Engineer: A phenylalanine, with arginines along the same helix, marks this site on a DNA-binding MarR family transcriptional regulator from Pseudonocardia. The binder is an 86-residue minibinder.

Target: MSDPFFESRPEHMPLGKLVSWVGGAMQSYYRRSVARHGVTGTAIGVLGALAHAEGLSQRELAGRVGVTPATLTPVLDTLEQEGRIGRERDTSDRRIVRLWITDDGRTHLRTVFTEVAATFRAQMPQPPPEHEPIIREYLVAVLAAVSQDSGSGPGRHAAGDEPTGKGAER

Starting binder: GPDADELLNVLEDVEGAEEAEAAVFWFLFLVNFPGGNSPRALRREFRSIARALRRFKRRVTSDDPEARAIRRALQSVIDEVEEFLR

A model of the two together, with the target as the first chain:
């Protein structure tokens, strides 16, 4: 093939590069899907984290959502104004403000995720069933390889790596 | 994944399932918006999610077919979460 752009087309792109591109496209897809409900990814992350672990401080919440405390401040203010979270001083240390999700916040969280999931099921193509195991094996192997290179996290790799990606936790 | 979405549907009308449902929402968020979290932080969250799902599964004790379907759906999602821990 002499076409200088041959490998830039999805159908001819090296598979590792294609996986990277698909990953980015999927993140954009989910971000847009969540945004159609008037919430940011950060806002839905806050609701999800608080639904799972109530009573977090702003610093703890920022760590779990993967953003800075400064990024959270306007998000928390908006969610509180909308009645979806609450704030309360810690009974043991009044300098600490603890956060919780309200019933309205839980309902909003459920609505957004349910509708995003329904849209995803309606739009996502399914491979032929006979191909699924091979595709899964490859994608799991890619995930294991790139997690191994991310540093100290899942860094226990070569001896424990399996095609299924299970070695990432050793 | 499809199992986590299915579990949400199964849990919608189940009394006392709030903790399990919240764990599923948190799992779905982390899988779909993974940037910003270190691998170590993600594993810590996935362990917490698996624990919450197991706690609820232990409370589903009746022998009827509906309860057995719920336990199977929970186990399927627990297995999915644990793939990220391996």
């Amino acid at each position: 093939m002499s076409d200088p752009f041959f490998e830039s087309r999805p159908e001819h792109m090296p598979l590792g590069k294609l996986v990277s591109w698909v990953g980015g496209a999927m993140q954009s897809y989910y971000r847009r899907s969540v945004a159609r409900h008037g919430v940011t990814g950060t806002a839905i992350g806050v609701l999800g984290a608080l639904a799972h672990a109530e009573g977090l401080s702003q610093r703890e919440l920022a760590g779990r959502v993967g953003v800075t405390p400064a990024t959270l401040t306007p998000v928390l203010d908006t969610l509180e104004q909308e009645g979806r979270i609450g704030r309360e001083r810690d009974t043991s240390d009044r300098r600490i403000v603890r956060l919780w999700i309200t019933d309205d916040g839980r309902t909003h969280l459920r609505t957004v995720f349910t509708e995003v999931a329904a849209t995803f099921r309606a739009q996502m193509p399914q491979p032929p069933p006979e191909h699924e195991p091979i595709i899964r094996e490859y994608l799991v192997a890619v995930l294991a390889a790139v997690s191994q290179d991310s540093g100290s996290g899942p860094g226990r790799h070569a001896a424990g790596d399996e095609p299924t990606g299970k070695g990432a936790e050793r | 994944g499809p199992d986590a979405d299915e579990l949400l549907n199964v849990l919608e009308d189940v009394e006392g399932a709030e903790e399990a449902e919240a764990a599923v929402f948190w799992f779905l968020f982390l899988v779909n918006f993974p940037g910003g979290n270190s691998p170590r932080a993600l594993r810590r969250e996935f362990r917490s999610i698996a624990r919450a799902l197991r706690r609820f599964k232990r409370r589903v004790t009746s022998d009827d077919p509906e309860a057995r379907a719920i336990r199977r759906a929970l186990q399927s999602v627990i297995d999915e979460v644990e793939e990220f821990l391996r």

Analyst: All structures and outcomes here are computed, not measured. Each variant is compared with the reference, the best design so far.

Engineer: Is the E21K variant going to bind the target worse?

Analyst: No, about equally in the prediction. E21, in binder helix 2, loses its salt bridge to target R110, and the binder shifts, with its D5 leaving target A117. That bridge appears dispensable, and the reference stays.

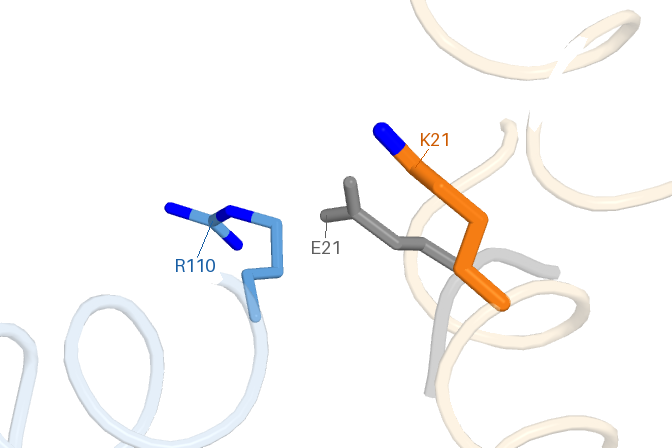
E21K near target R110, with the old side chain gray, the new one orange and target residues blue. Each close-up shows one of several predicted models, with close polar atoms joined by dashes; a bond that most other predictions lack is treated as absent in the text.

Engineer: Tag the F84R variant: better, worse or tie.

Analyst: Better, as predicted. The pose shifts, but neither side chain at this helix 4 position steadily touches the target, so contacts don't explain the gain. F84R enters the reference.

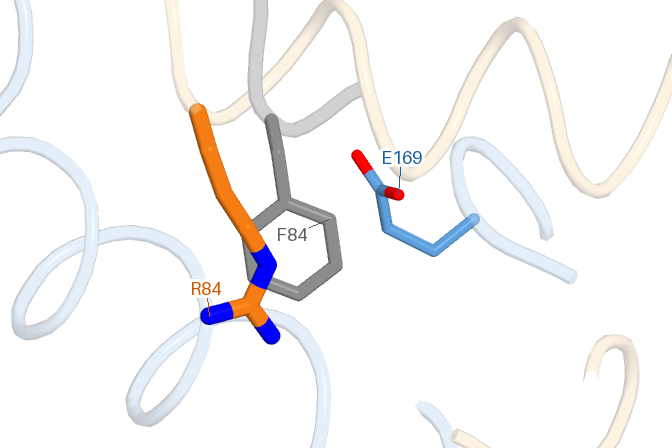
F84R with target E169.

Engineer: Would you expect P2F to loosen the binder's hold?

Analyst: No, the expected hold is about unchanged. Unlike proline, phenylalanine in the opening loop reaches target F120, but binder E12 stops packing against target R110 as the pose shifts. These may cancel, and P2 stays.

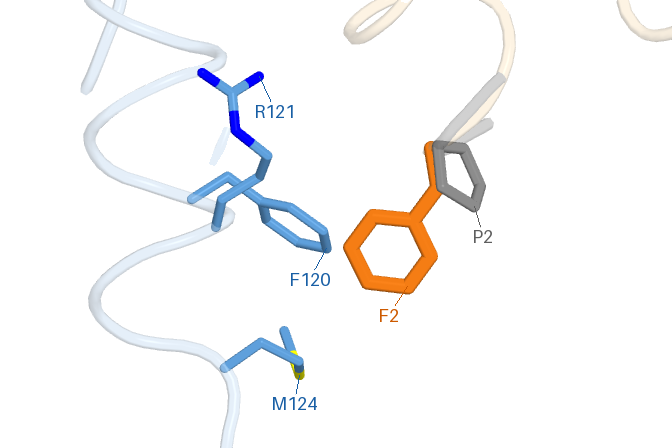
P2F with target F120, R121 and M124.

Engineer: I'm deciding whether to order D5N/L11E/F25Y. Does it bind better or worse than the reference?

Analyst: Neither, it is predicted to be about the same. Helix 1 loosens its contacts with target A117 and R110. In helix 2, tyrosine lies against target L109, R110 and F113 as phenylalanine does, suggesting either ring fits. Nothing carries forward.

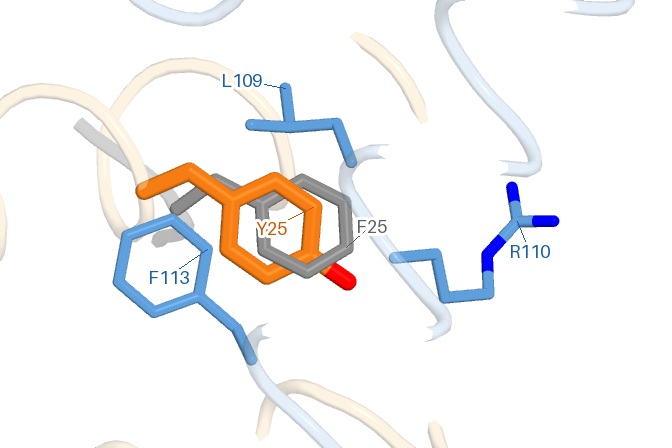
F25Y with target L109, R110 and F113.

Engineer: Is F29Q going to bind worse?

Analyst: Yes, far worse in the prediction, with no reliable pose. Binder F29, in helix 2, rests on target I44 and G45. Glycine leaves room for a broad hydrophobic ring, which a polar amide probably cannot replace. F29 stays.

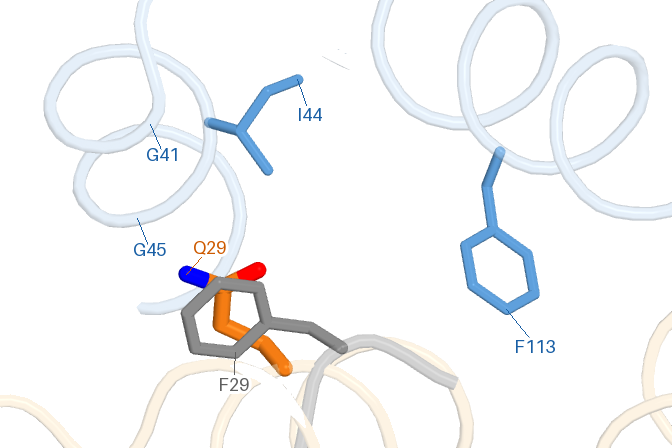
F29Q with target G41, I44, G45 and F113.

Engineer: How would you tag N9Q/E21Q/A23N?

Analyst: Far worse by prediction, and the binder cannot be placed confidently. In the reference, binder N9 and A23 graze target R121 and H52, respectively. Since E21K is tolerated, losing the R110 bridge seems insufficient as an explanation, but no substitution is isolated.

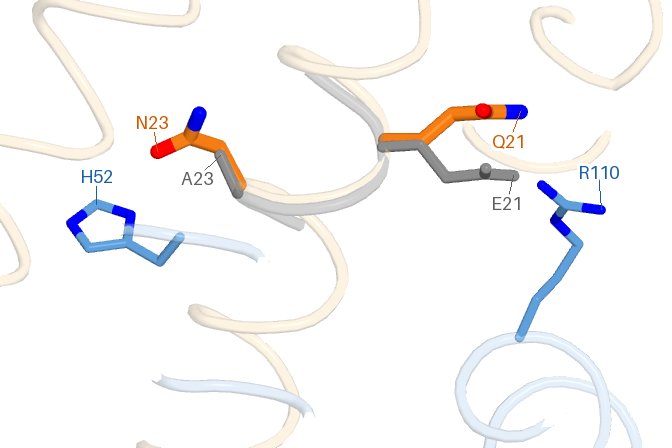
E21Q/A23N with target H52 and R110.

Engineer: Would you expect F25Y/N32D/F33G to loosen the hold?

Analyst: Yes, the predicted hold is much weaker, with no dependable pose. Binder N32 normally leans on target Y30, and F33, in the following loop, covers target Y30, R31 and V34. F25Y appears in an earlier tie, so the added charge or missing ring looks likelier to be responsible.

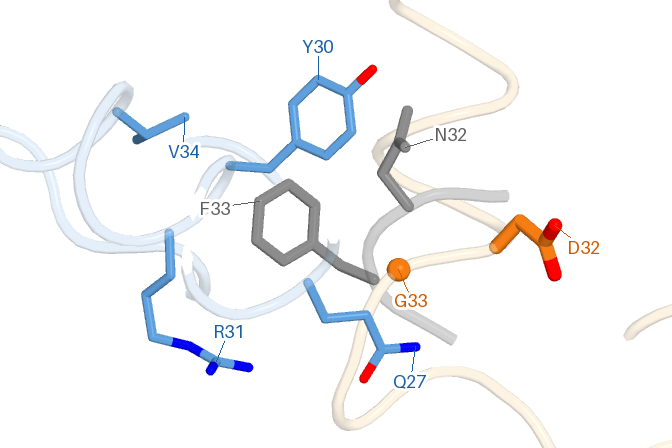
F33G/N32D laid onto the reference pose, with target Q27, Y30, R31 and V34.

Engineer: If I order E12H/A22G/G35N, should I expect better or worse binding?

Analyst: Better; predicted binding improves. Binder H12 still packs against target R110, without the salt bridge. G22 trades alanine's packing on target A51 for light contact with G48, A51, H52 and R106, while binder N35 brushes target V65.

In the shifted pose, binder L8 meets target F113, binder P34 meets target R31, and binder E18 gains a backbone hydrogen bond with target R106. Removing a methyl may let helix 2 settle differently, but credit belongs to the set. All three enter the reference.

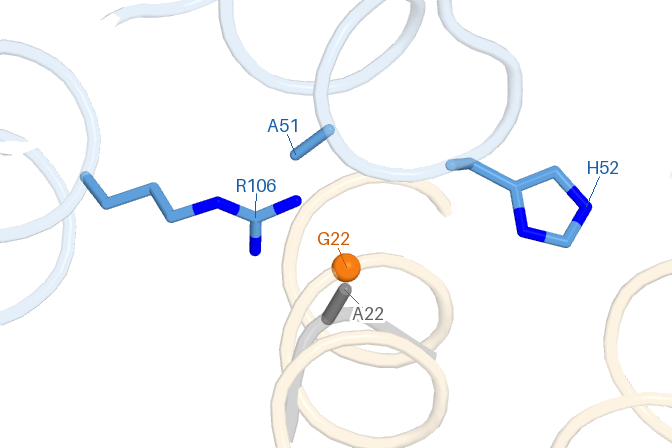
A22G with target A51, H52 and R106.

Engineer: Is L28T/N37K/A52G going to bind worse?

Analyst: Yes, it is predicted to be worse. Binder T28 keeps target F113 and adds Y30. In the loop, K37 keeps the hydrogen bond to target R64's backbone and adds one to G63. However, binder G52 leaves target H52, and binder V31 and N32 lose backbone hydrogen bonds to target Q27 and R31. The new contacts apparently don't compensate.

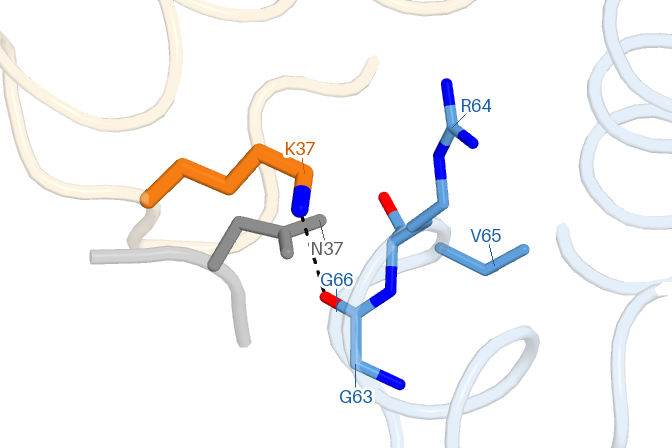
N37K with target G63, R64, V65 and G66.

Engineer: Which tag fits A23R/V31L/I49R?

Analyst: Far worse, with no convincing predicted pose. Binder A23 and I49 both lie by target H52, where long, charged arginines could crowd the interface. V31L also alters the residue that bonds to target Q27, so the cause is unresolved.

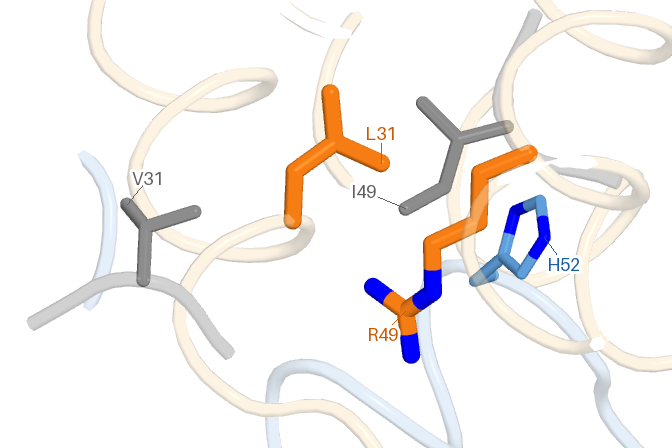
V31L/I49R laid onto the reference pose, with target H52.

Engineer: Would you expect E18Q/S48E/A52G to loosen the hold?

Analyst: Yes, the modelled hold loosens greatly. Binder E48, in helix 3, keeps serine's hydrogen bond to target H52 and adds a salt bridge to R64. But binder Q18 only packs against target R106, losing the backbone hydrogen bond, and binder P34 leaves target R31. A52G again removes a light contact, and glycine may destabilize helix 3.

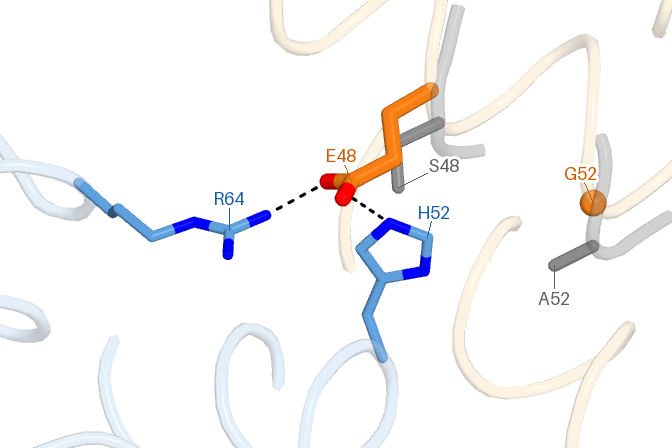
S48E/A52G with target H52 and R64.

Engineer: I might order V31I/F33E/S48L. Is it better or worse than the reference?

Analyst: Worse; predicted binding drops sharply. Binder E33 exchanges broad packing on target Y30, R31, V34 and G41 for a salt bridge to R31. Binder I31 loses the bond to target Q27, and L48 cannot make serine's hydrogen bond to target H52. Charge pairing seems a poor substitute for these losses.

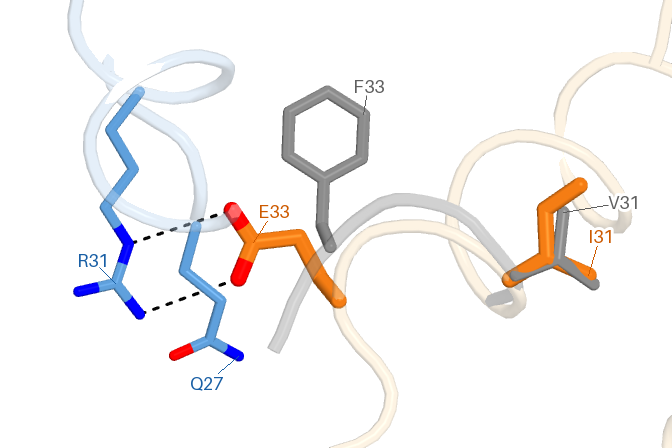
F33E/V31I with target Q27 and R31, the old binder laid onto the new pose.

Engineer: Is E6Y/V31R/A52I going to bind worse?

Analyst: Yes, far worse as modelled. Binder Y6 loses the salt bridge to target R121, though binder D5 forms one. Binder I52 packs against target H52, but the arginine at binder position 31 makes no steady contact, and binder F29 leaves target V65. The end of helix 2 may be seated less well.

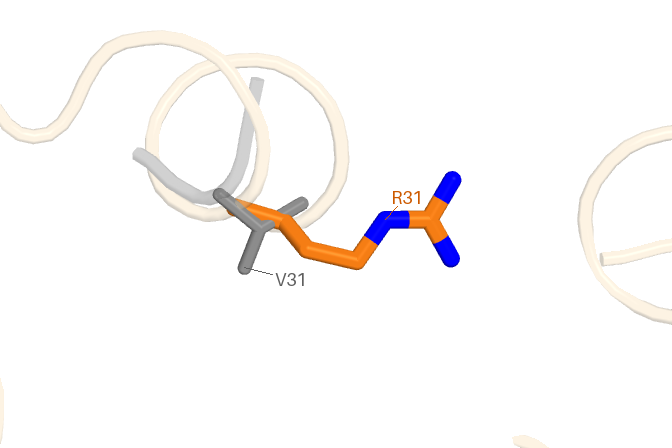
V31R, the old binder laid onto the new pose, with no target residue close enough to draw.

Engineer: Tag L28D/F33H/P34D.

Analyst: Worse, by prediction. Binder D28 hydrogen-bonds to target Y30 but puts a charge against target F113, where leucine probably fits better. Binder H33 keeps target Y30 and R31 but loses V34 and G41, and binder D34 gives up proline's contact with target R31.

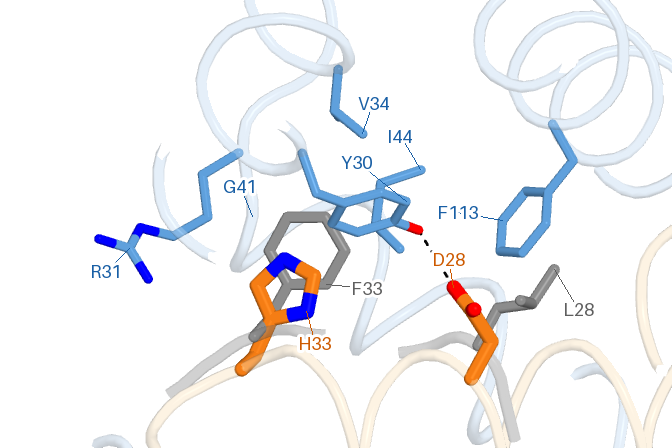
F33H/L28D with target Y30, R31, V34, G41, I44 and F113.

Engineer: Would you expect E21N/F33Y/I49V to loosen the hold?

Analyst: Yes, it is predicted to loosen greatly. Binder N21 loses target R110, and the shorter V49 only grazes target H52. Binder Y33 retains just target G41 in a shifted pose. Its hydroxyl may not fit, though the other substitutions cloud that inference.

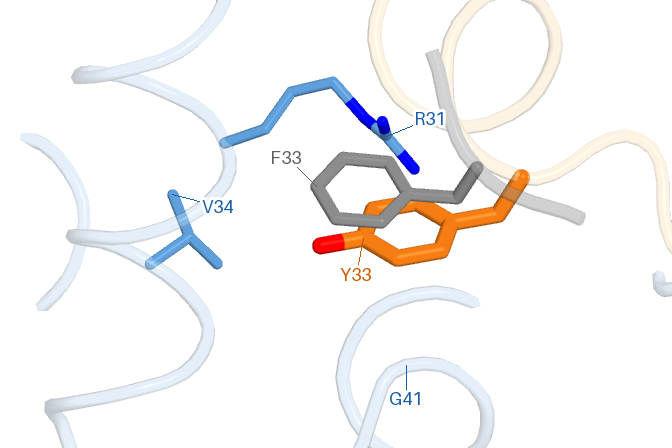
F33Y with target R31, V34 and G41, the old binder laid onto the new pose.

Engineer: Which design is best overall?

Analyst: The one carrying E12H/A22G/G35N/F84R. It has a confident modelled interface and is predicted to bind far better than the start.

Final binder: GPDADELLNVLHDVEGAEEAEGAVFWFLFLVNFPNGNSPRALRREFRSIARALRRFKRRVTSDDPEARAIRRALQSVIDEVEERLR

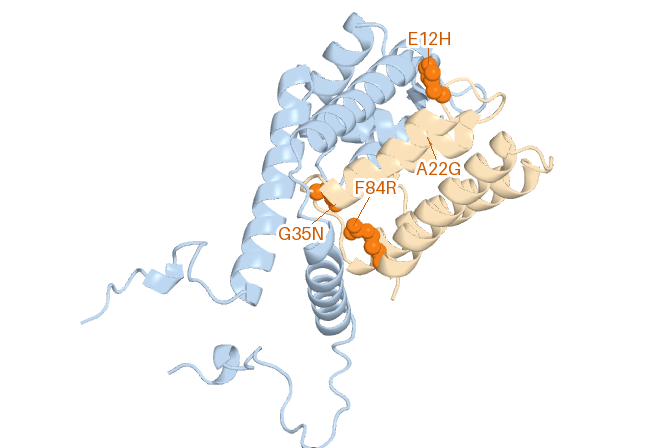
The final complex, target pale blue and binder pale orange, with side chains that differ from the start as orange spheres.

Engineer: What does this target want from a binder?

Analyst: The predictions favor a hydrophobic face on binder helix 2: phenylalanine, or possibly tyrosine, at 25 against target L109, R110 and F113; L28 against F113; and F29 over target I44 and G45. Binder W26, never varied, spans target G45, G48, A49, H52, R64 and V65. In the loop, binder F33 covers target Y30, R31, V34 and G41.

Around that core, they favor retaining binder V31, S48 and I49, and allow glycine at 22. They disfavor glutamine at 29 and every variant replacing F33 or V31, although those always include other substitutions. Avoid trading hydrophobic packing for extra salt bridges or hydrogen bonds.